A phenylalanine on a helix of the target, with an arginine one turn along, marks the site considered here: an aromatic ring beside a positive charge. The target is a response regulator transcription factor from the Terrabacteria group, possibly a single domain of it, and the binder is a 93-residue minibinder. All structures are models, and every effect on binding is an estimate that awaits experiment.

Target sequence: MCAIAASRVLVVEDDGTVRGFLGRALESGGYVPVPVRTGEEALQVLHAQRGIAAALIDGLLPDMHGVRLADAILDSPKGQSVAICFVSGAVHDPKAGAGGVSALGKPVRVAELLTAVDALVQWRRGGGSPPDQRRAALRHLEQEFLVGP

Starting binder sequence: SREAEALAEQAELFEPDMDELSDEEVREIYEYLKGLIEQFIREMERHGLAGEVRRLLRELRRAYRRGDFDAMRRLFKRLFREILRAKREADRQ

Predicted structure:
Amino acid sequence: MCAIAASRVLVVEDDGTVRGFLGRALESGGYVPVPVRTGEEALQVLHAQRGIAAALIDGLLPDMHGVRLADAILDSPKGQSVAICFVSGAVHDPKAGAGGVSALGKPVRVAELLTAVDALVQWRRGGGSPPDQRRAALRHLEQEFLVGP
Amino acid sequence: SREAEALAEQAELFEPDMDELSDEEVREIYEYLKGLIEQFIREMERHGLAGEVRRLLRELRRAYRRGDFDAMRRLFKRLFREILRAKREADRQ
């Protein structure tokens, strides 16, 4: 296995049980979870570490809304290549967005999570998307989230 | 249901690691899952499969109230296995 590095996935979730479940689900799919509790910690990890392929972002974090974290990731040079998947407590169907931005509903199903992360990793390996396209996709998904807290 | 499937997946992923979790993690899992397990019990009542899961949840709640986290770990492992067994049997019906 020394020729293949597993993709690292940032897990931004303040609830320890959800964070632990998401981490275990990712491991079952061959991914390496990088768990953090807050948006600020997520940005620190993104800045300090290499090889973050994707971020799973809870819709509400103790220090910021998940959409604001996504904006901050897209504003950062390292974040331009980082796929984004929201995980929301609202009743939403899985959303495959353009530009490496997607969303999943809670309770999270393992197969839906791994399908979404697989697609995001492939988007990234395919060279990603222009920043304006990614921001447009983020704004589109943000409108879809306005129903819940 | 989607919720019952999600609970079964959580049970499958947490059960092997229960002895390695901290007391704080065990407490957090109880607080998070208890409502989902209660919902699962209500769904399983229609299949006649709720009895053992309900009994174990009651024992788990008692262990939680007295702060007996070692008992909680043992009870969670049994409870998760019963959830998986009940779910498989309900699916066959």
């Amino acid at each position: 296995m020394c020729a293949i590095a597993a993709s690292r996935v940032l897990v931004v979730e303040d609830d320890g049980t959800v964070r632990g479940f998401l981490g275990r689900a990712l491991e079952s799919g061959g991914y390496v979870p990088v768990p953090v509790r807050t948006g600020e910690e997520a940005l620190q990890v993104l800045h300090a570490q290499r090889g973050i392929a994707a971020a799973l972002i809870d819709g509400l974090l103790p220090d910021m809304h998940g959409v604001r974290l996504a904006d901050a990731i897209l504003d950062s040079p390292k974040g331009q290549s980082v796929a984004i998947c929201f995980v929301s407590g609202a009743v939403h169907d899985p959303k495959a967005g353009a530009g490496g931005v997607s969303a999943l509903g809670k309770p999270v199903r393992v197969a839906e999570l791994l399908t979404a992360v697989d697609a995001l990793v492939q988007w990234r390996r395919g060279g990603g998307s222009p920043p304006d396209q990614r921001r447009a996709a983020l704004r589109h998904l943000e409108q879809e989230f306005l129903v819940g807290p | 249901s989607r919720e019952a499937e999600a609970l079964a997946e959580q049970a499958e992923l947490f059960e092997p690691d229960m002895d390695e979790l901290s007391d704080e993690e065990v407490r957090e899992i109880y607080e998070y899952l208890k409502g989902l397990i209660e919902q699962f019990i209500r769904e399983m009542e229609r299949h006649g499969l709720a009895g053992e899961v309900r009994r174990l949840l009651r024992e788990l709640r008692r262990a939680y109230r007295r702060g007996d986290f070692d008992a909680m770990r043992r009870l969670f492992k049994r409870l998760f296995r019963e959830i998986l067994r009940a779910k498989r049997e309900a699916d066959r019906q």

The ring and the charge belong to target Phe21 and Arg24, on a helix that also presents Thr17, Val18, Gly20 and Ala25. A neighboring stretch of the target, from Pro107 to Glu112, completes the site. The binder's first helix spans both regions, while its second lies by target Thr17 and Val18. Each mutant is built on and compared with the current lead, initially the starting design.

The first mutant changes binder Glu3 to Leu and Leu21 to Asn. Glu3, in the first helix, only grazes target Pro107, and Leu21, in a loop, has a similarly marginal contact with target Arg24. Predicted binding is much weaker, and the mutant cannot be placed reliably on the target. Such faint contacts do not explain the loss. Either substitution might disturb the binder's own structure, but their effects cannot be separated.

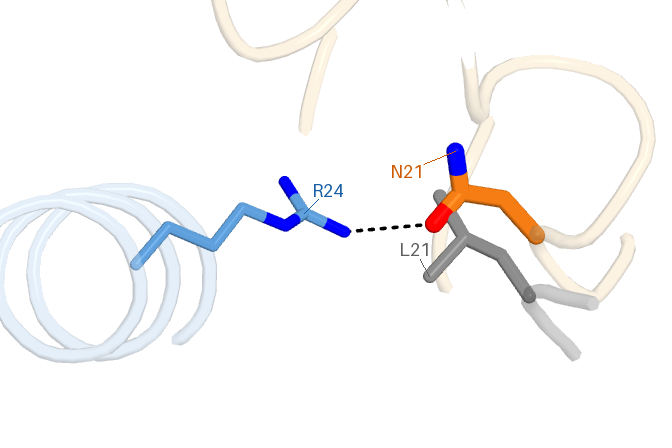
Binder Leu21 to Asn beside target Arg24, with the old side chain in gray, the new one in orange and target residues in blue. Each close-up shows one of several predicted models, with close polar atoms joined by dashes; the discussion ignores those that don't recur across predictions.

Binder Leu13 to Asp alters a first-helix residue that rests against target Phe21, Arg24 and Ala25. The result is far weaker predicted binding, with no dependable model of the complex. Although Asp could in principle pair with Arg24, it probably cannot replace the nonpolar cover that Leu gives the ring and the alanine, and burying a carboxylate there would be costly.

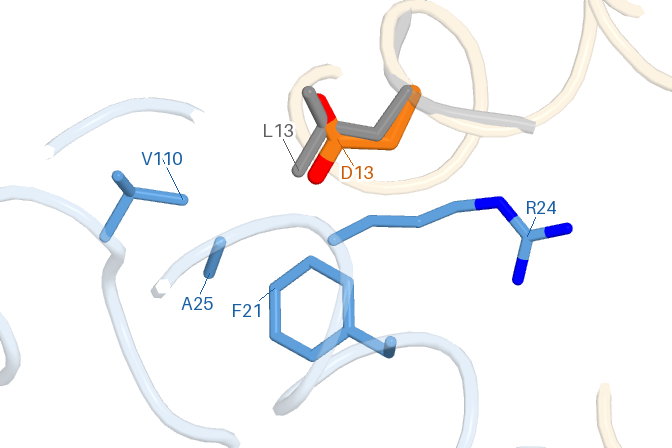
Binder Leu13 to Asp, overlaid on the lead's pose, with target Phe21, Arg24, Ala25 and Val110.

Binder Leu36 to Gln falls in the second helix, where the leucine makes no consistent contact with the target. Predicted binding is stronger, and this mutant becomes the current lead. Gln36 has no consistent contact either, so the interface does not account for the gain. A polar side chain here may subtly change how the binder's helices sit together.

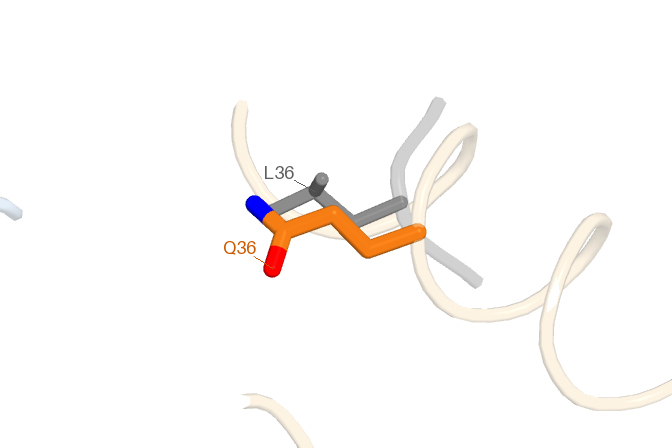
Binder Leu36 to Gln, with no target residue near enough to be drawn.

With Gln36 carried forward, the next substitution is binder Asp17 to Met. The aspartate, in the first helix, lies against target Arg24 and forms a salt bridge with it. This mutant is predicted to bind much more weakly, and its position on the target is uncertain. Met can offer nonpolar contact to an arginine's stem but has no charge for its tip, so loss of the ion pair may contribute.

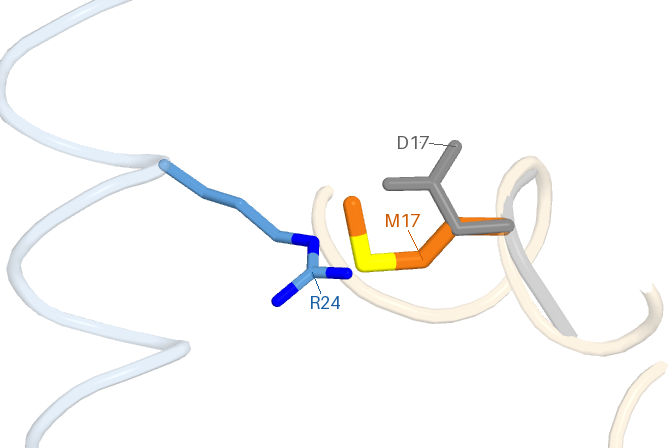
Binder Asp17 to Met, overlaid on the lead's pose, with target Arg24.

Binder Asp17 to Val puts a small, branched side chain in place of the same partner of target Arg24. Again predicted binding is far weaker, and no trustworthy arrangement emerges. Val lacks the charge, and its branching close to the backbone may also suit the local helix poorly.

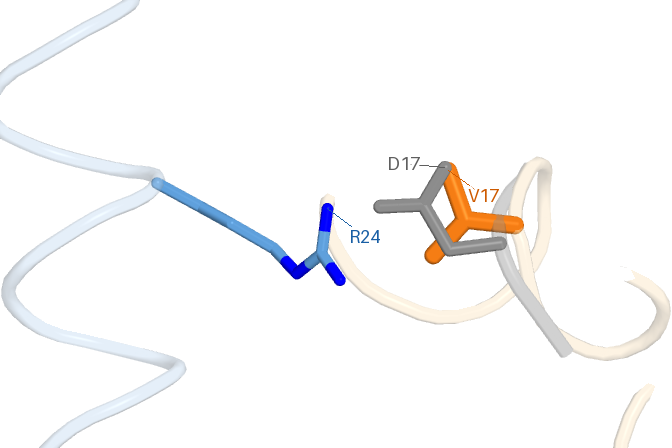
Binder Asp17 to Val beside target Arg24.

Binder Asp17 to Glu lengthens the acid that pairs with target Arg24 by one methylene. Predicted binding is much weaker. Yet Glu17 still lies against Arg24 and still forms the salt bridge, so the contacts leave the result unexplained. Charge alone appears insufficient: the shorter reach of Asp, or its influence on the nearby backbone, may matter as well.

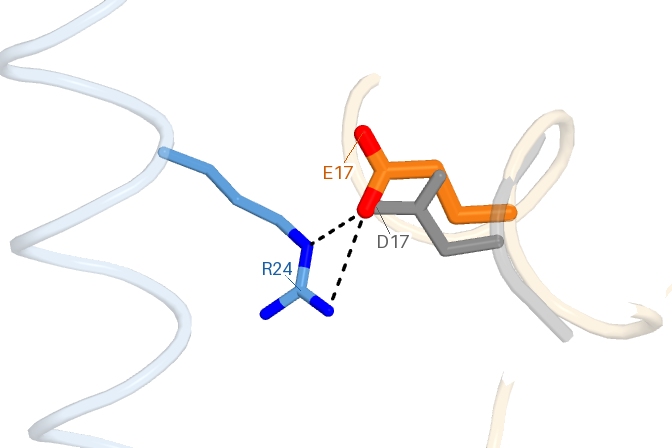
Binder Asp17 to Glu beside target Arg24.

Another mutant combines binder Glu5 to Trp with Tyr32 to His. Glu5, in the first helix, leans on target Arg109, while Tyr32, in the second, covers target Thr17 and Val18. Together they give far weaker predicted binding and no well-defined complex. Trp removes a negative charge near the arginine and adds bulk, and His offers a smaller, more polar ring to the threonine and valine. Either change could be responsible.

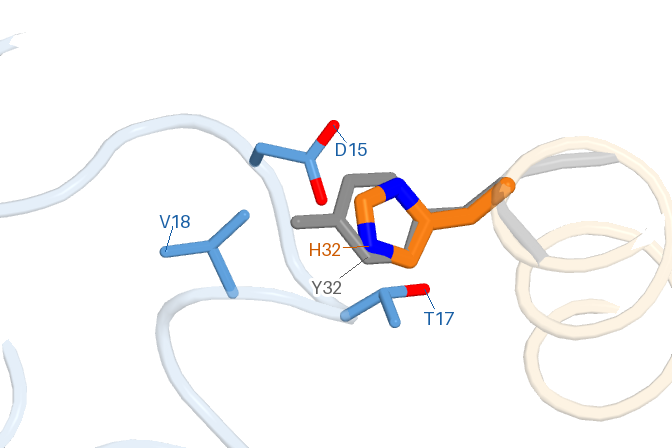
Binder Tyr32 to His, overlaid on the lead's pose, with target Asp15, Thr17 and Val18.

Binder Glu9 to Gln exchanges an acid for its amide in the first helix. Glu9 contacts target Arg109 and Val110, forming a salt bridge with the former and a hydrogen bond to the backbone of the latter. Predicted binding becomes much weaker, and the binder has no reliable placement. Since Gln is nearly the same size and can still form hydrogen bonds, the missing negative charge is the likely cause.

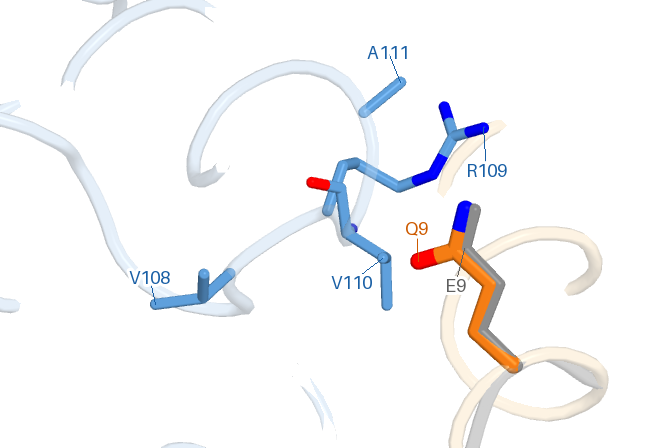
Binder Glu9 to Gln, overlaid on the lead's pose, with target Val108, Arg109, Val110 and Ala111.

Binder Arg2 to Lys swaps one basic residue for another at the start of the first helix. Arg2 donates a hydrogen bond to the backbone of target Pro107, forms a salt bridge with target Glu112, and lies against target Arg109 despite their like charges. The prediction is for much weaker binding. Lys2 keeps the Glu112 salt bridge and the Arg109 contact but loses the backbone hydrogen bond. This suggests that the broad guanidinium group matters because it can serve an acid and a carbonyl at once.

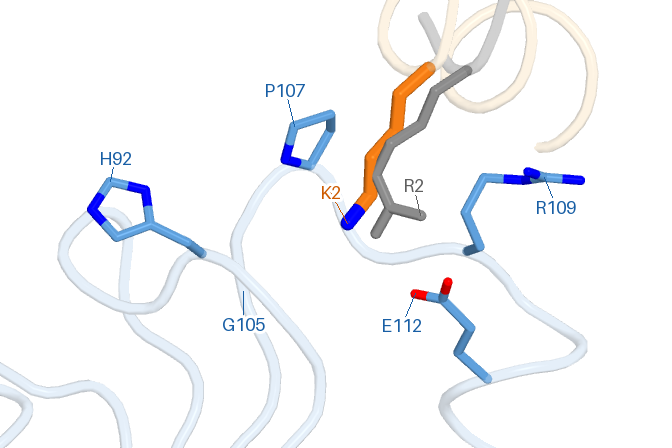
Binder Arg2 to Lys among target His92, Gly105, Pro107, Arg109 and Glu112.

Binder Asp17 to Gln is paired with Ile29 to His. Asp17 is the salt-bridge partner of target Arg24, whereas Ile29, in the second helix, only brushes target Thr17 in the current lead. For this pair, predicted binding is far weaker and the docking is unresolved. The behavior of the single substitutions at position 17 suggests that losing Asp could be enough, so little can be concluded about His29.

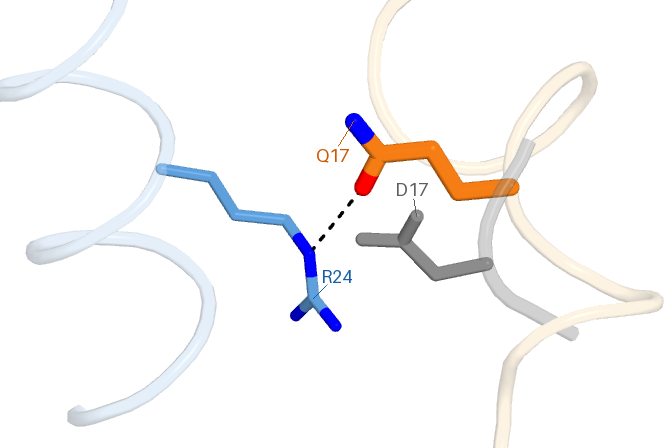
Binder Asp17 to Gln beside target Arg24.

Binder Glu9 to Arg reverses the charge on the side chain that engages target Arg109 and the backbone of Val110. Much weaker binding is predicted, with no credible placement on the target. An arginine would be expected to repel Arg109 and cannot accept a hydrogen bond from a backbone amide. Taken with the Gln mutant, this points to a need for a carboxylate here.

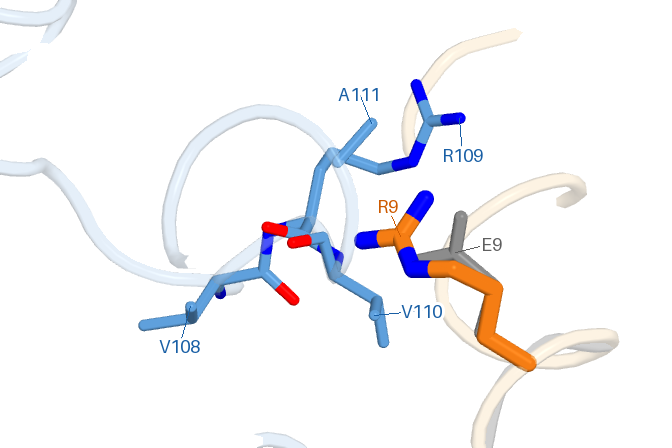
Binder Glu9 to Arg, overlaid on the lead's pose, with target Val108, Arg109, Val110 and Ala111.

The next mutant carries binder Phe14 to Leu and Glu28 to Met. Phe14, in the first helix, lies across target Thr17, Gly20, Phe21 and Arg24, while Glu28, in the second, just skims target Gly16 and Thr17. Predicted binding is much weaker, and the model of the complex is unreliable. Glycine leaves an opening on a helix surface that a flat ring can fill, and Leu may fill it less well. Phe14's broader contact makes it the likelier source of the loss, though neither substitution is tested alone.

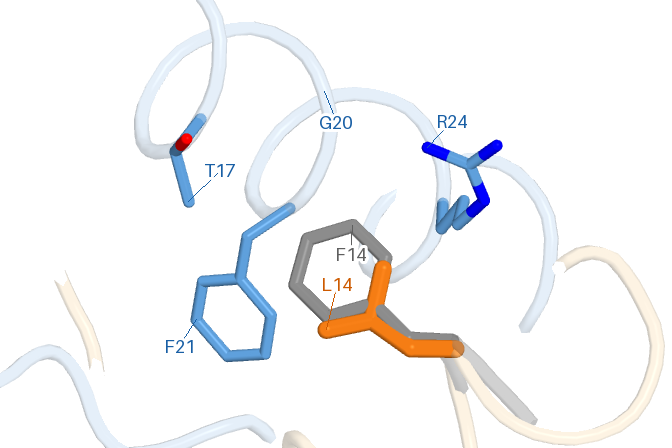
Binder Phe14 to Leu, overlaid on the lead's pose, with target Thr17, Gly20, Phe21 and Arg24.

Binder Glu5 to Asp and Ala6 to Phe change adjacent first-helix residues, which sit against target Arg109 and Pro107, respectively. The combination makes predicted binding far weaker and leaves the binder's position in doubt. A phenyl ring may not fit where a methyl group meets the proline. Alternatively, Asp, which is shorter and less favorable in a helix than Glu, may serve Arg109 poorly.

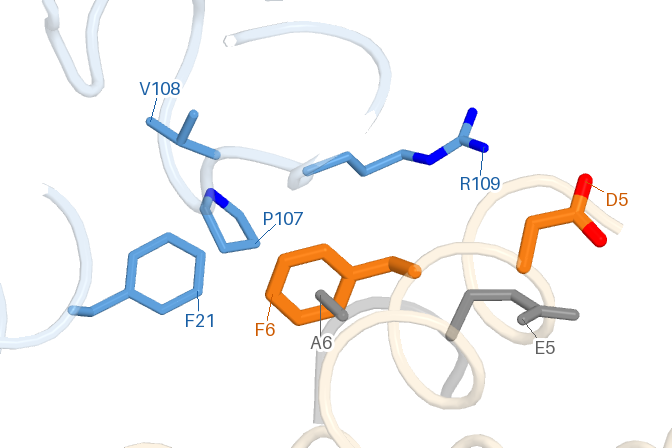
Binder Ala6 to Phe and Glu5 to Asp, with target Phe21, Pro107, Val108 and Arg109.

Binder Ala6 to Gln is combined with Phe14 to Asp, affecting the methyl group against target Pro107 and the ring across target Thr17, Gly20, Phe21 and Arg24. Here predicted binding is much weaker, and no convincing complex forms in the model. Asp would leave a largely nonpolar patch uncovered, while Gln may crowd the proline. Both ideas fit the earlier mutants at these positions, but neither is isolated.

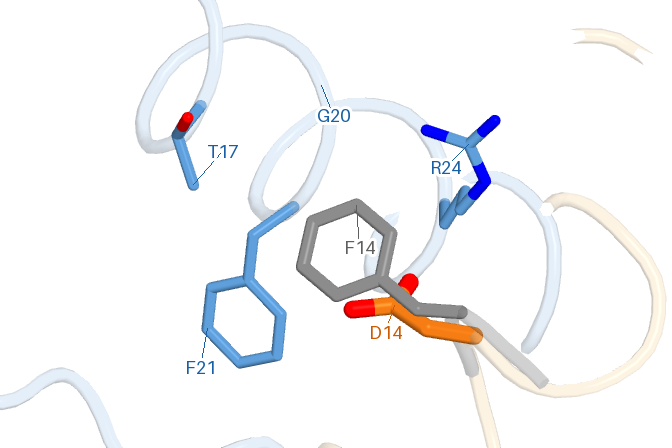
Binder Phe14 to Asp, overlaid on the lead's pose, with target Thr17, Gly20, Phe21 and Arg24.

Binder Ile29 to Met and Leu33 to Phe lie one turn apart in the second helix. Ile29 makes glancing contact with target Thr17, and Leu33 has no consistent target contact. Predicted binding is much stronger, making this mutant the current lead. Met29 still only grazes Thr17, but Phe33 now rests against it. The larger ring plausibly extends the nonpolar cover over the threonine, alongside binder Tyr32. Met29 may also help by adjusting the binder's internal packing, so the gain belongs to the pair.

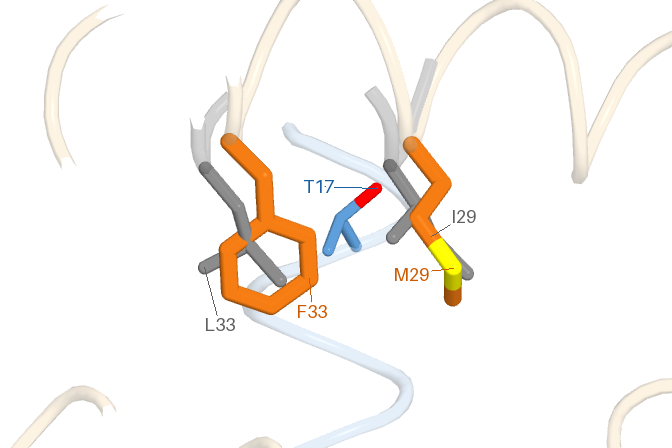
Binder Ile29 to Met and Leu33 to Phe beside target Thr17.

The best design overall therefore carries Ile29 to Met, Leu33 to Phe and Leu36 to Gln. Its predicted binding is far stronger than that of the starting design, and its interface is modeled with confidence.

Final binder sequence: SREAEALAEQAELFEPDMDELSDEEVREMYEYFKGQIEQFIREMERHGLAGEVRRLLRELRRAYRRGDFDAMRRLFKRLFREILRAKREADRQ

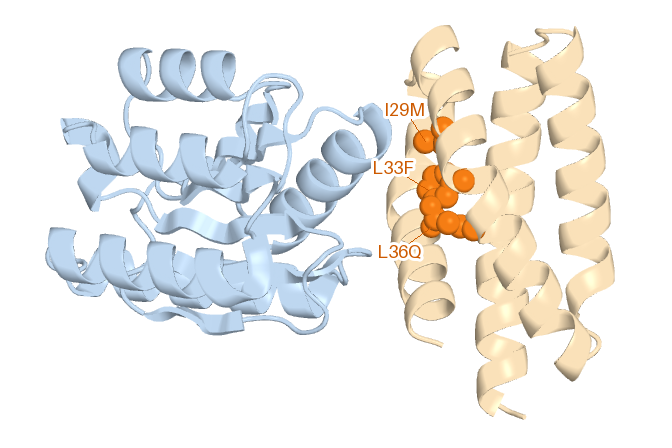
The whole final complex, with the target in pale blue, the binder in pale orange and the side chains that differ from the start as orange spheres.

The predictions favor a binder whose first helix lays nonpolar side chains around target Phe21 and supplies closely matched charged groups on either side. Binder Leu13 and Phe14 form the center, with Gln10 also touching the target's ring. Toward one end, binder Asp17 pairs with target Arg24. Toward the other, binder Glu9 engages target Arg109 and the Val110 backbone, and binder Arg2 links target Glu112 to the Pro107 backbone. Binder Glu5 against Arg109 and a small Ala6 against Pro107 also seem worth keeping, although they, like Phe14 and Tyr32, are changed only in double mutants.

In the second helix, the predictions favor aromatic rings at binder positions 32 and 33 over target Thr17, with Tyr32 also reaching Val18, accompanied by Met29 and by Gln36 away from the contact surface. They disfavor placing an acid in the nonpolar center, neutralizing or reversing Glu9, and even the charge-preserving substitutions Asp17 to Glu and Arg2 to Lys. Side-chain length and shape appear to matter to this target along with charge.